Biochemist: The target is a plant Ptta/En/Spm transposase from Mesangiospermae, possibly just one domain: MFANEIGFTIRNHAPLNVKKWKEVKPEDRTSLIKRITTKYDIDMSLSWVKRYVNKSFGTVFANFRYKLKKHFEQFSTKEEALENKHKDVKTEEEWAFLCTYFFSEDFQVRTRLFVYSFYFCYSCFSNTTLILLIISTFQFAF

The starting binder is an antibody Fv, numbered sequentially along each chain: VH: QVQLVQSGAEVKKPGASVKVSCKAFGYTFTDYYMHWVRQAPGQGLEWVGWIRISKGTIRYAQKFQGRVTMTRDTSISTAYMELSRLRSDDTAVYYCARGLGRKRYTIGSWGQGTMVTVSS VL: DIQMTQSPSSVSASVGDRVTIACQASQYIDTDLNWYQQRPGKAPQLLIYAADNLESGVPSRFSGSGSGTDFTLTINSLQPEDFATYYCQQSFTVRPTFGGGTKLEIK

Here is the predicted structure of the unmutated complex.
């Protein structure tokens, strides 16, 4: 219920012309979060609530962009991808940014770090440090 | 070496249609995108749209949606742009121009232009 | 659509001068910016692509720079044949757009 509402909010209102959630402008992050906290009467005066809500948005944002990256990967060139915008991206301008980012060396390096952390995880969900590394590298790329 | 030769000037009345042709020489016609760009007298350049010659897929500027049609005939290496329901503010020189191969939305070689005059 | 704003709209200069023309995009376009030269009565010609790459046959006195939203075209040691109108154009999206143009006139 709550996670689904974050997903809806991100798909419909989040700017996608950024590399990751942390690069979304603070005023835009505040506006997105307020849509949820107002609807669910969430007490943002508590510091742990603020951290949890922001982390939840970051996680859902990264998951959404990973799905967009999978769509991008269906195409053999950046130009073919540009002409086939994902349905959940609102504008050609945002899609062009995403295609440029997914094609870039910067993104390739970030995704290599994520894949590398995953390969060293023999029991990922039983090792807190390794799980945090996997999550951190995923959110750094996406 | 690349050459784009356009059809001659046209004079039209408001409400009519015009079809401008662009014949390509000196390269493999189907490997490139063809753009159409117009320029009203004394004004700047305005992108009208492109056609992917190999597949016939198109993109038009929003302003021209519903009034412009871009086609091609690969057997004679010729691209066409048709603009319907002409208005006086459609008076312009219409250029065809070839995209670059790897950078499809970068415009390279240009035709000589076709003057289209819309007057009553 | 991405709006391209050129400045100045016109500039007067003498042969041998150094001239700079600015182009600003309404949003991020990476380095996907091209420059065109149009001499009076002629079709435009590609001058610079991808912000700083000279098209074949373009004299080395032309150079481009910039990324993101702010771009410049520089002409060193202006020649008589350089008096023309210059347009920037973004090729970042599937719907490219042009700037309004900068007319370079002889002083």
């Amino acid at each position: 219920m709550f996670a689904n509402e974050i997903g809806f909010t991100i798909r419909n209102h989040a700017p996608l012309n950024v590399k990751k959630w942390k690069e979304v402008k603070p005023e835009d992050r505040t506006s997105l979060i307020k849509r949820i906290t107002t609807k669910y009467d969430i007490d943002m005066s508590l510091s742990w609530v603020k951290r949890y809500v922001n982390k939840s948005f970051g996680t859902v944002f990264a998951n959404f962009r990973y799905k967009l990256k999978k769509h991008f990967e269906q195409f053999s060139t950046k130009e073919e991808a540009l002409e086939n915008k994902h349905k959940d991206v609102k504008t050609e301008e945002e899609w062009a940014f995403l295609c440029t980012y997914f094609f870039s060396e910067d993104f390739q390096v970030r995704t290599r770090l994520f894949v590398y952390s995953f390969y060293f995880c023999y029991s990922c969900f039983s090792n807190t440090t390794l799980i945090l590394l996997i999550i951190s590298t995923f959110q750094f790329a996406f | 070496q690349v050459q784009l030769v356009q059809s001659g000037a046209e004079v039209k009345k408001p409400g009519a249609s015009v079809k401008v042709s662009c014949k390509a020489f000196g390269y493999t016609f189907t490997d490139y995108y063809m753009h159409w760009v117009r320029q009203a007298p004394g004004q700047g350049l305005e992108w009208v749209g492109w056609i992917r010659i190999s597949k016939g897929t198109i993109r038009y500027a929003q302003k021209f949606q519903g009034r412009v049609t871009m086609t091609r005939d690969t057997s004679i290496s010729t691209a066409y742009m048709e603009l319907s329901r002409l208005r006086s503010d459609d008076t312009a020189v219409y250029y065809c121009a070839r995209g670059l191969g790897r950078k499809r939305y970068t415009i390279g070689s240009w035709g000589q232009g076709t003057m289209v005059t819309v007057s009553s | 659509d991405i709006q391209m704003t050129q400045s100045p709209s016109s500039v007067s200069a003498s042969v041998g001068d150094r001239v700079t023309i600015a182009c600003q995009a309404s949003q991020y376009i990476d380095t996907d910016l091209n420059w065109y030269q149009q001499r009076p009565g002629k079709a435009p010609q590609l001058l610079i692509y991808a912000a700083d790459n000279l098209e074949s046959g373009v004299p080395s006195r032309f150079s481009g720079s910039g990324s993101g939203t702010d771009f410049t075209l520089t002409i060193n040691s202006l020649q008589p044949e350089d008096f023309a109108t210059y347009y920037c154009q973004q090729s970042f999206t599937v719907r490219p757009t042009f700037g309004g143009g900068t007319k370079l006139e002889i002083k």

Where does it sit?

Structural biologist: On a helical patch. The heavy chain faces target E79, E80 and E83, while the light chain covers target L82, E92, E93, A96, F97 and T100. Every structure and outcome we discuss is computed, not measured.

Biochemist: What's the verdict on light-chain D32L with T93K?

Structural biologist: Unfavourable, with weaker predicted binding. In CDR-L1, D32 only grazes target K78, while T93 in CDR-L3 rests against target E93. Lysine might seem to suit that glutamate, but the mutant has no reliable pose to show a pairing. The start remains our working design.

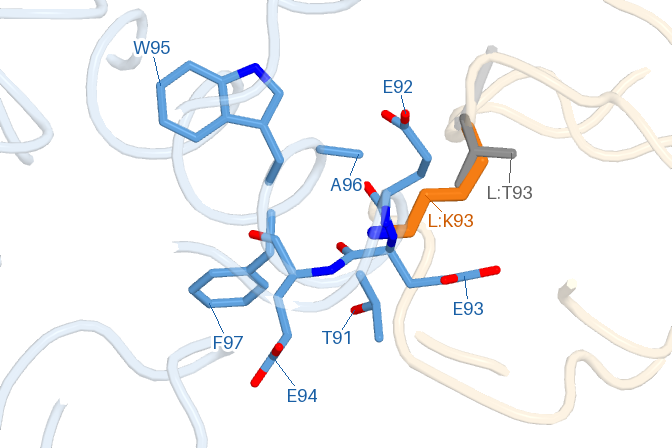
Light-chain T93K overlaid on the earlier pose, with the old side chain gray, the new one orange and target residues, including E92, E93 and A96, blue. The close-ups each come from a single predicted structure, whose polar contacts are dashed; the text goes by what most predictions agree on, which may be fewer bonds.

Biochemist: In which direction do heavy-chain Y105T and light-chain V94H push binding?

Structural biologist: Downward, in the prediction. Y105 in CDR-H3 packs against target E83 and hydrogen-bonds to it, while V94 in CDR-L3 nestles among target L82, E83 and E92. The new arrangement is uncertain, but threonine may be too short, or histidine too bulky.

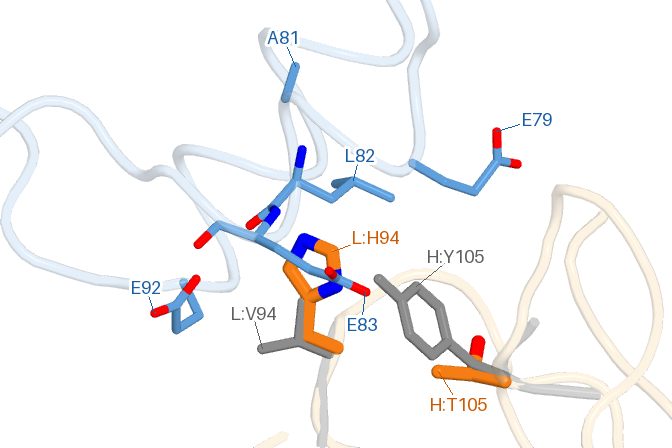
Light-chain V94H and heavy-chain Y105T on the earlier pose, near target L82, E83 and E92.

Biochemist: Before I put light-chain F92A with T93A on the order sheet, does the pair hurt binding?

Structural biologist: Yes, predicted binding suffers. In CDR-L3, F92 lies against target A96 and F97, and T93 against target E93. Two alanines presumably offer too little packing surface, though the mutant cannot be placed with confidence.

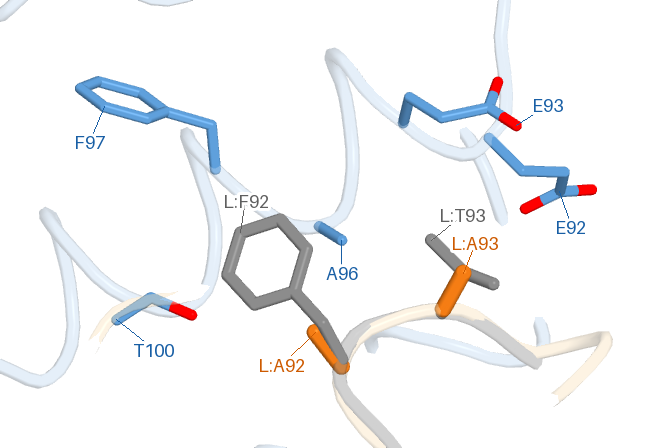
Light-chain F92A and T93A on the earlier pose, beside target E93, A96 and F97.

Biochemist: Suppose heavy-chain Y33F and light-chain Y28M are introduced. What happens?

Structural biologist: Binding is expected to weaken. Phenylalanine lacks the hydroxyl through which Y33 in CDR-H1 bonds to target E83, and methionine replaces the CDR-L1 ring lying against target F97. Either loss could matter, and no dependable pose emerges.

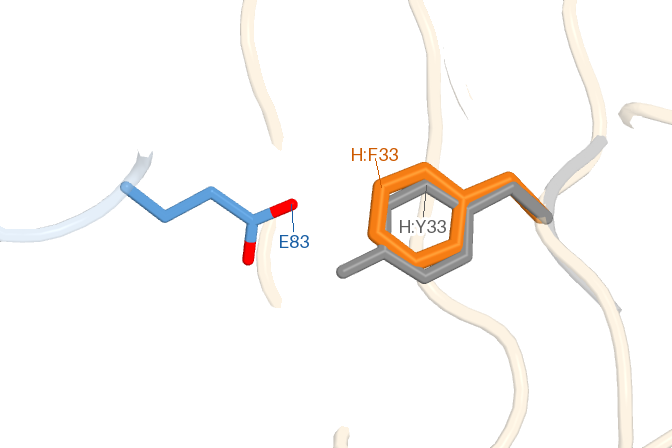
Heavy-chain Y33F on the earlier pose, beside target E83.

Biochemist: Does the mutant with heavy-chain R102G and light-chain V94P lose affinity?

Structural biologist: Yes, predicted affinity drops, and the pose is unresolved. R102 in CDR-H3 only brushes target E79, whereas light-chain V94 meets target L82, E83 and E92. Glycine loosens a backbone and proline restricts it, so either loop may change shape.

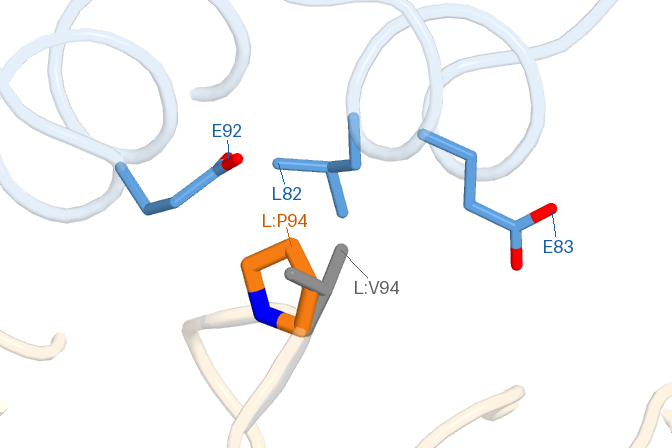
Light-chain V94P on the earlier pose, among target L82, E83 and E92.

Biochemist: What's the verdict on heavy-chain Y105N with light-chain V94A?

Structural biologist: Unfavourable: modelled binding weakens. The new contacts are uncertain, but asparagine probably cannot reach target E83 as tyrosine does, and alanine would fill less of the space by target L82 and E92.

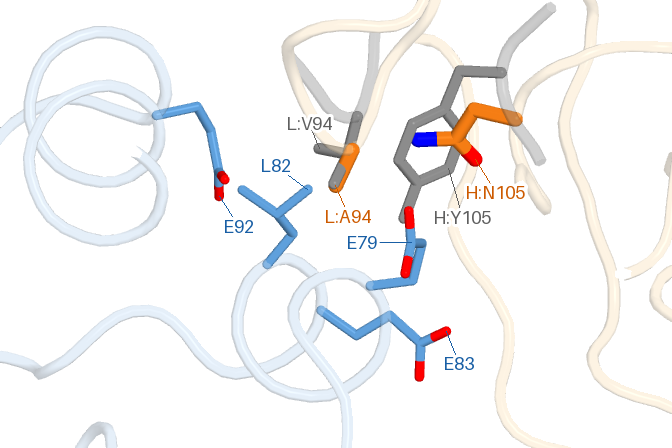
Light-chain V94A and heavy-chain Y105N with target E79, L82, E83 and E92.

Biochemist: Which way do heavy-chain Y33K and R52Y push binding?

Structural biologist: Downward, as computed. Heavy-chain Y33 hydrogen-bonds to target E83, and R52 in CDR-H2 forms salt bridges with target E80 and E83. The mutant still offers a tyrosine and a positive charge but finds no convincing pose, which suggests their placement matters.

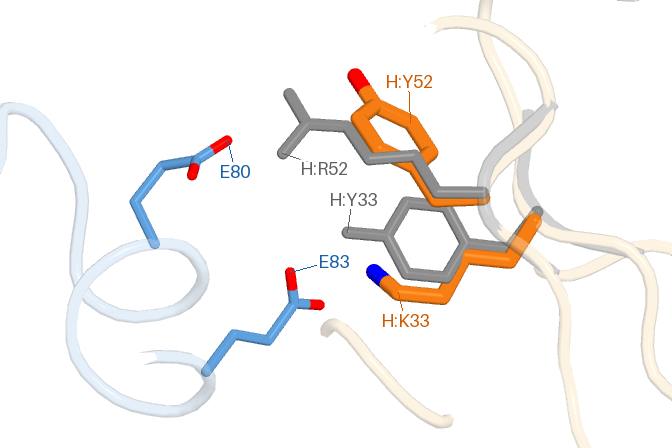
Heavy-chain Y33K and R52Y on the earlier pose, facing target E80 and E83.

Biochemist: Before I order light-chain F92M alone, does it hurt binding?

Structural biologist: Yes, binding is predicted to suffer. Methionine is hydrophobic too, so I infer that a flat ring suits target A96 and F97 better than a flexible chain. Where the methionine settles is unclear.

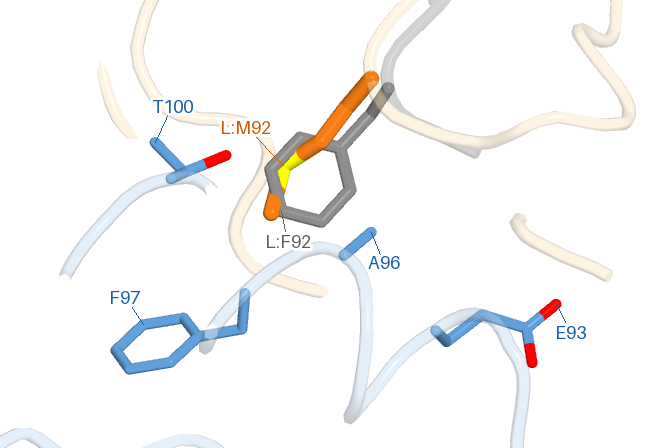
Light-chain F92M with target A96, F97 and T100.

Biochemist: Suppose heavy-chain W50H goes in. What happens to binding?

Structural biologist: It weakens, by the prediction. W50 in CDR-H2 lays its broad ring against target E83. Histidine would probably cover less of that glutamate, though there is no trustworthy pose to check.

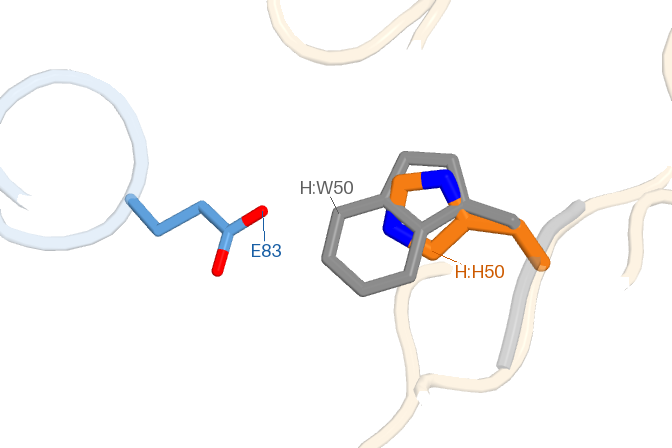
Heavy-chain W50H on the earlier pose, next to target E83.

Biochemist: Does the light-chain Q27Y and F92Y mutant lose affinity?

Structural biologist: No, it gains predicted affinity. In CDR-L1, Y27 keeps glutamine's contact with target E93 and also reaches N17 in a target loop. Light-chain Y92 preserves the packing against target A96 and F97 and adds a hydrogen bond to the latter's backbone. Light-chain D30 loses touch with target T100. Either swap could supply the gain, and both enter the working design.

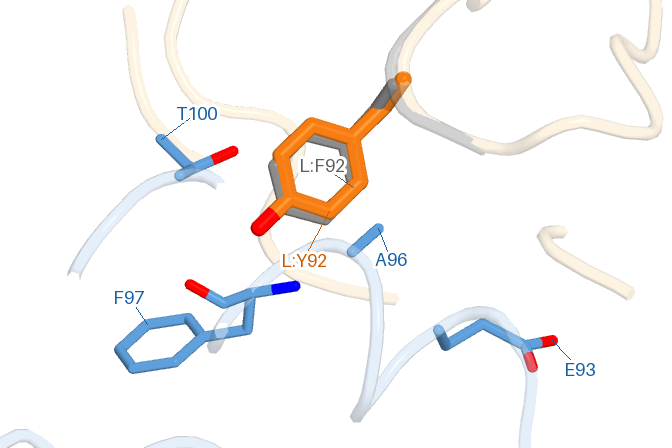
Light-chain F92Y with target A96, F97 and T100.

Biochemist: On that background, what's the verdict on light-chain D32S?

Structural biologist: Neutral. Predicted binding is about the same. The aspartate only skims target K78, and serine makes no lasting contact. Elsewhere, heavy-chain R52 regains a salt bridge to target E83 while heavy-chain R59 loses one to target E92, perhaps an even trade. The working design keeps its aspartate.

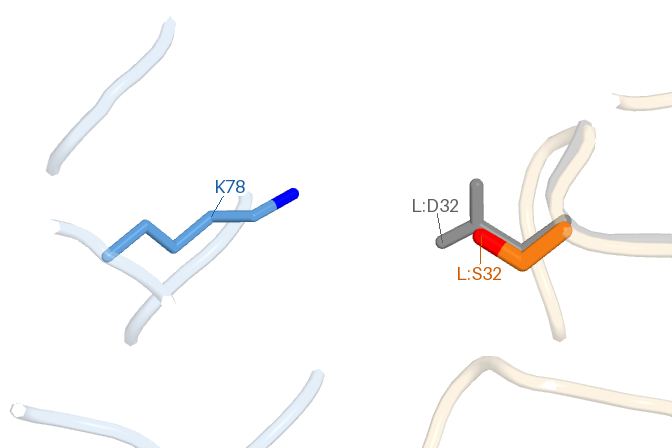
Light-chain D32S near target K78.

Biochemist: In which direction do heavy-chain Y33N and light-chain Y27R push binding?

Structural biologist: Sharply downward in the prediction, with no credible pose. One swap removes the tyrosine bonded to target E83, and the other removes the ring against target N17 and E93. A positive charge near that acidic surface apparently cannot make up for both.

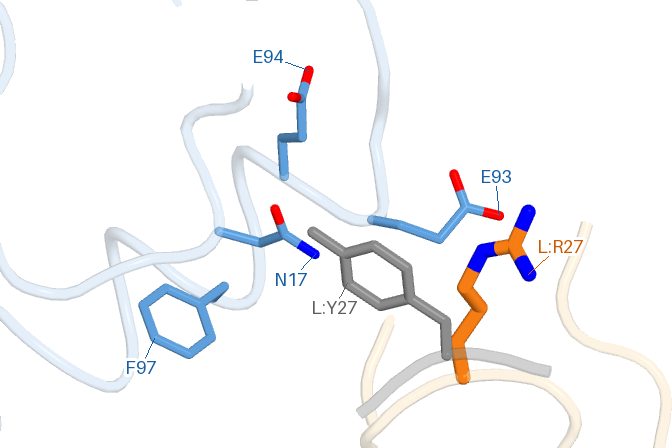
Light-chain Y27R with target N17, E93 and E94.

Biochemist: Before heavy-chain R104P goes on the order sheet, does it hurt binding?

Structural biologist: No, it is actually predicted to help. This CDR-H3 swap gives up a salt bridge to target E80 but still packs against target E79. Heavy-chain K55 now pairs with target E80, and heavy-chain Y105 gains contact with target E79. Proline may hold the loop in a favourable shape. It joins the working design.

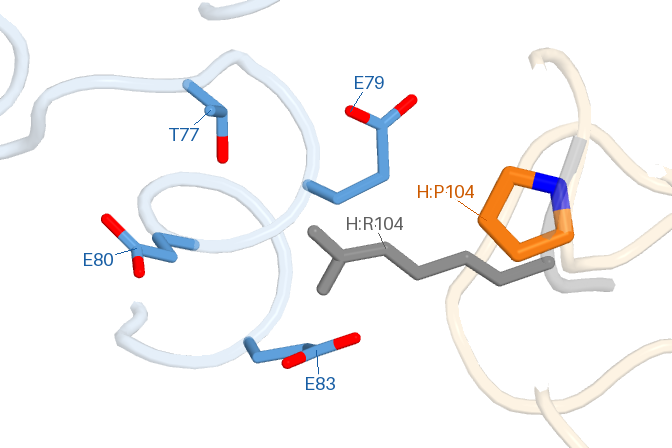
Heavy-chain R104P with target E79, E80 and E83.

Biochemist: Suppose heavy-chain R52K and light-chain Y92F are introduced. What then?

Structural biologist: Binding is expected to improve. Heavy-chain R52 pairs with target E80 at this stage, whereas the lysine pairs with target E83. Restoring light-chain F92 sacrifices the hydrogen bond to the target backbone, but the ring touches target T100 as well as A96 and F97. Both swaps are carried forward, and I cannot divide the credit.

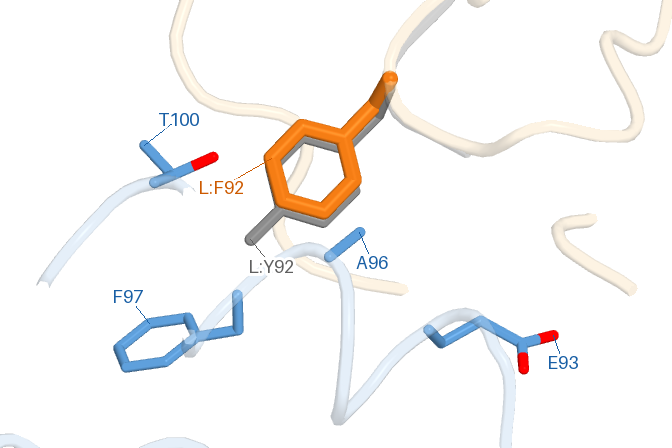
Light-chain Y92F with target A96, F97 and T100.

Biochemist: Does the mutant with heavy-chain K55N and light-chain Y27L lose affinity?

Structural biologist: Yes, computed affinity falls. K55 in CDR-H2 is by now only at the fringe of target E80, and asparagine holds no stable contact. The leucine keeps target E93 but misses target N17 and E94, both of which tyrosine reaches. That smaller footprint is a plausible cause, though the lost charge may contribute.

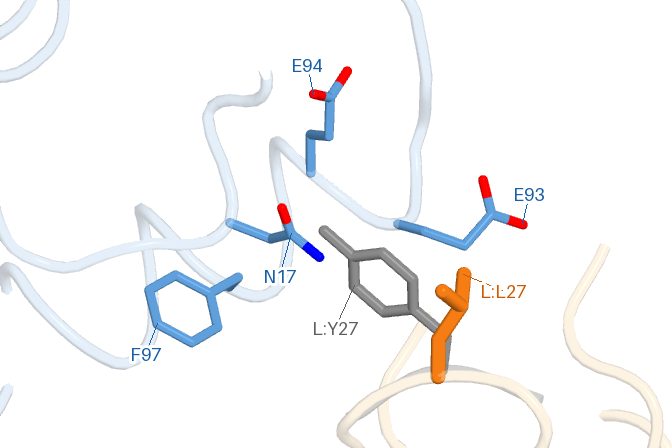
Light-chain Y27L with target N17, E93 and E94.

Biochemist: What's the verdict on heavy-chain Y105E with light-chain Y28V?

Structural biologist: Very unfavourable, with far weaker predicted binding and no settled pose. Glutamate would put negative charge beside target E79 and E83, where tyrosine packs and donates a hydrogen bond. Valine also removes the ring against target F97. Repulsion and lost packing may both contribute.

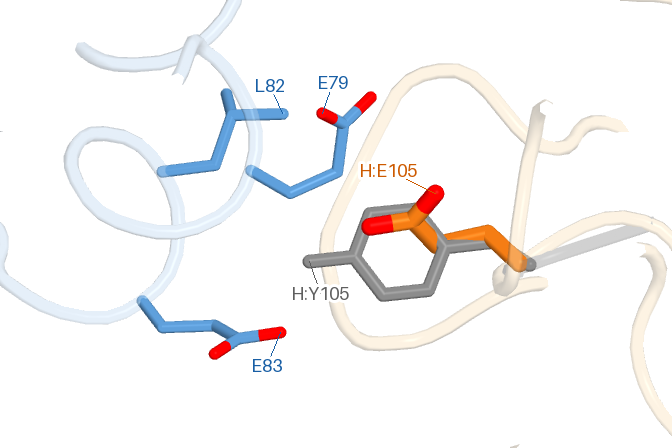
Heavy-chain Y105E on the earlier pose, near target E79, L82 and E83.

Biochemist: Which way do heavy-chain Y33W and Y105N push binding?

Structural biologist: Steeply downward, as modelled. Tryptophan still lies against target E83 but lacks tyrosine's hydrogen bond, and asparagine keeps no regular contact with the target. Light-chain V94 also parts from target E83. Losing both tyrosine bonds to that glutamate probably explains much of the drop.

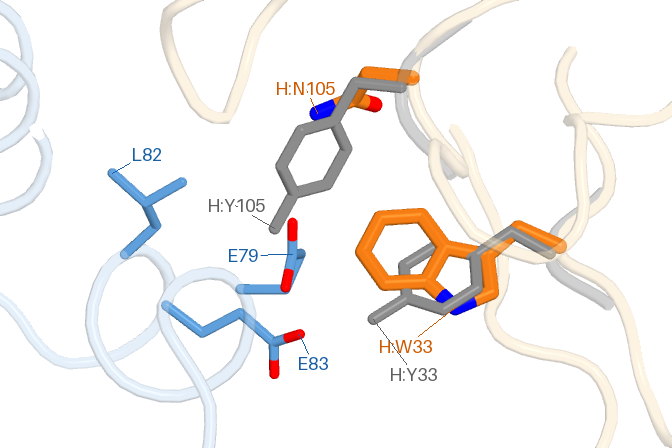
Heavy-chain Y105N and Y33W with target E79, L82 and E83.

Biochemist: Which design ranks highest overall?

Structural biologist: The working design with heavy-chain R52K and R104P and light-chain Q27Y. Its predicted binding is far better than the start's, with moderate confidence in the interface. Its sequence is: VH: QVQLVQSGAEVKKPGASVKVSCKAFGYTFTDYYMHWVRQAPGQGLEWVGWIKISKGTIRYAQKFQGRVTMTRDTSISTAYMELSRLRSDDTAVYYCARGLGRKPYTIGSWGQGTMVTVSS VL: DIQMTQSPSSVSASVGDRVTIACQASYYIDTDLNWYQQRPGKAPQLLIYAADNLESGVPSRFSGSGSGTDFTLTINSLQPEDFATYYCQQSFTVRPTFGGGTKLEIK

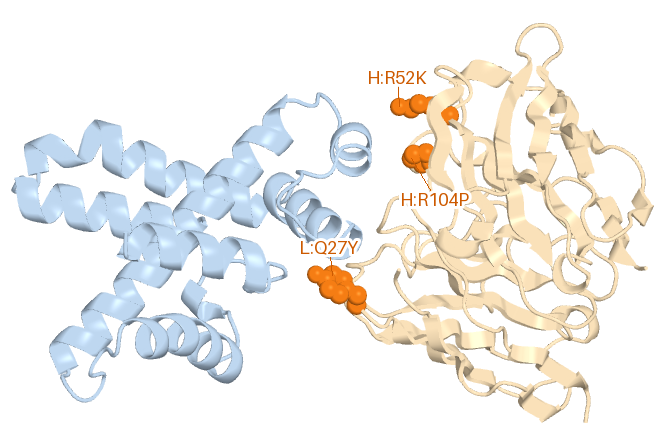
The whole final complex, with the target pale blue, the binder pale orange and side chains that differ from the start as orange spheres.

Biochemist: So what does this target want from a binder?

Structural biologist: The predictions favour surrounding target E83. On the heavy chain, that means hydrogen-bonding tyrosines at 33 and 105, a broad tryptophan at 50, a lysine at 52 for the salt bridge, and R59 bonding to the target backbone. Acidic as the site is, proline outranks arginine at heavy-chain 104.

On the light chain, they favour aromatic rings: Y27 across target N17, E93 and E94, Y28 against target F97, and F92 over target A96, F97 and T100. Compact light-chain V94 fits beside target L82 and E92.

They argue against replacing those rings with smaller or flexible side chains, stripping the hydroxyls around target E83, or placing an acid beside it. Most swaps come in pairs, so the clearest evidence for individual preferences is at heavy-chain 50 and 104 and light-chain 92.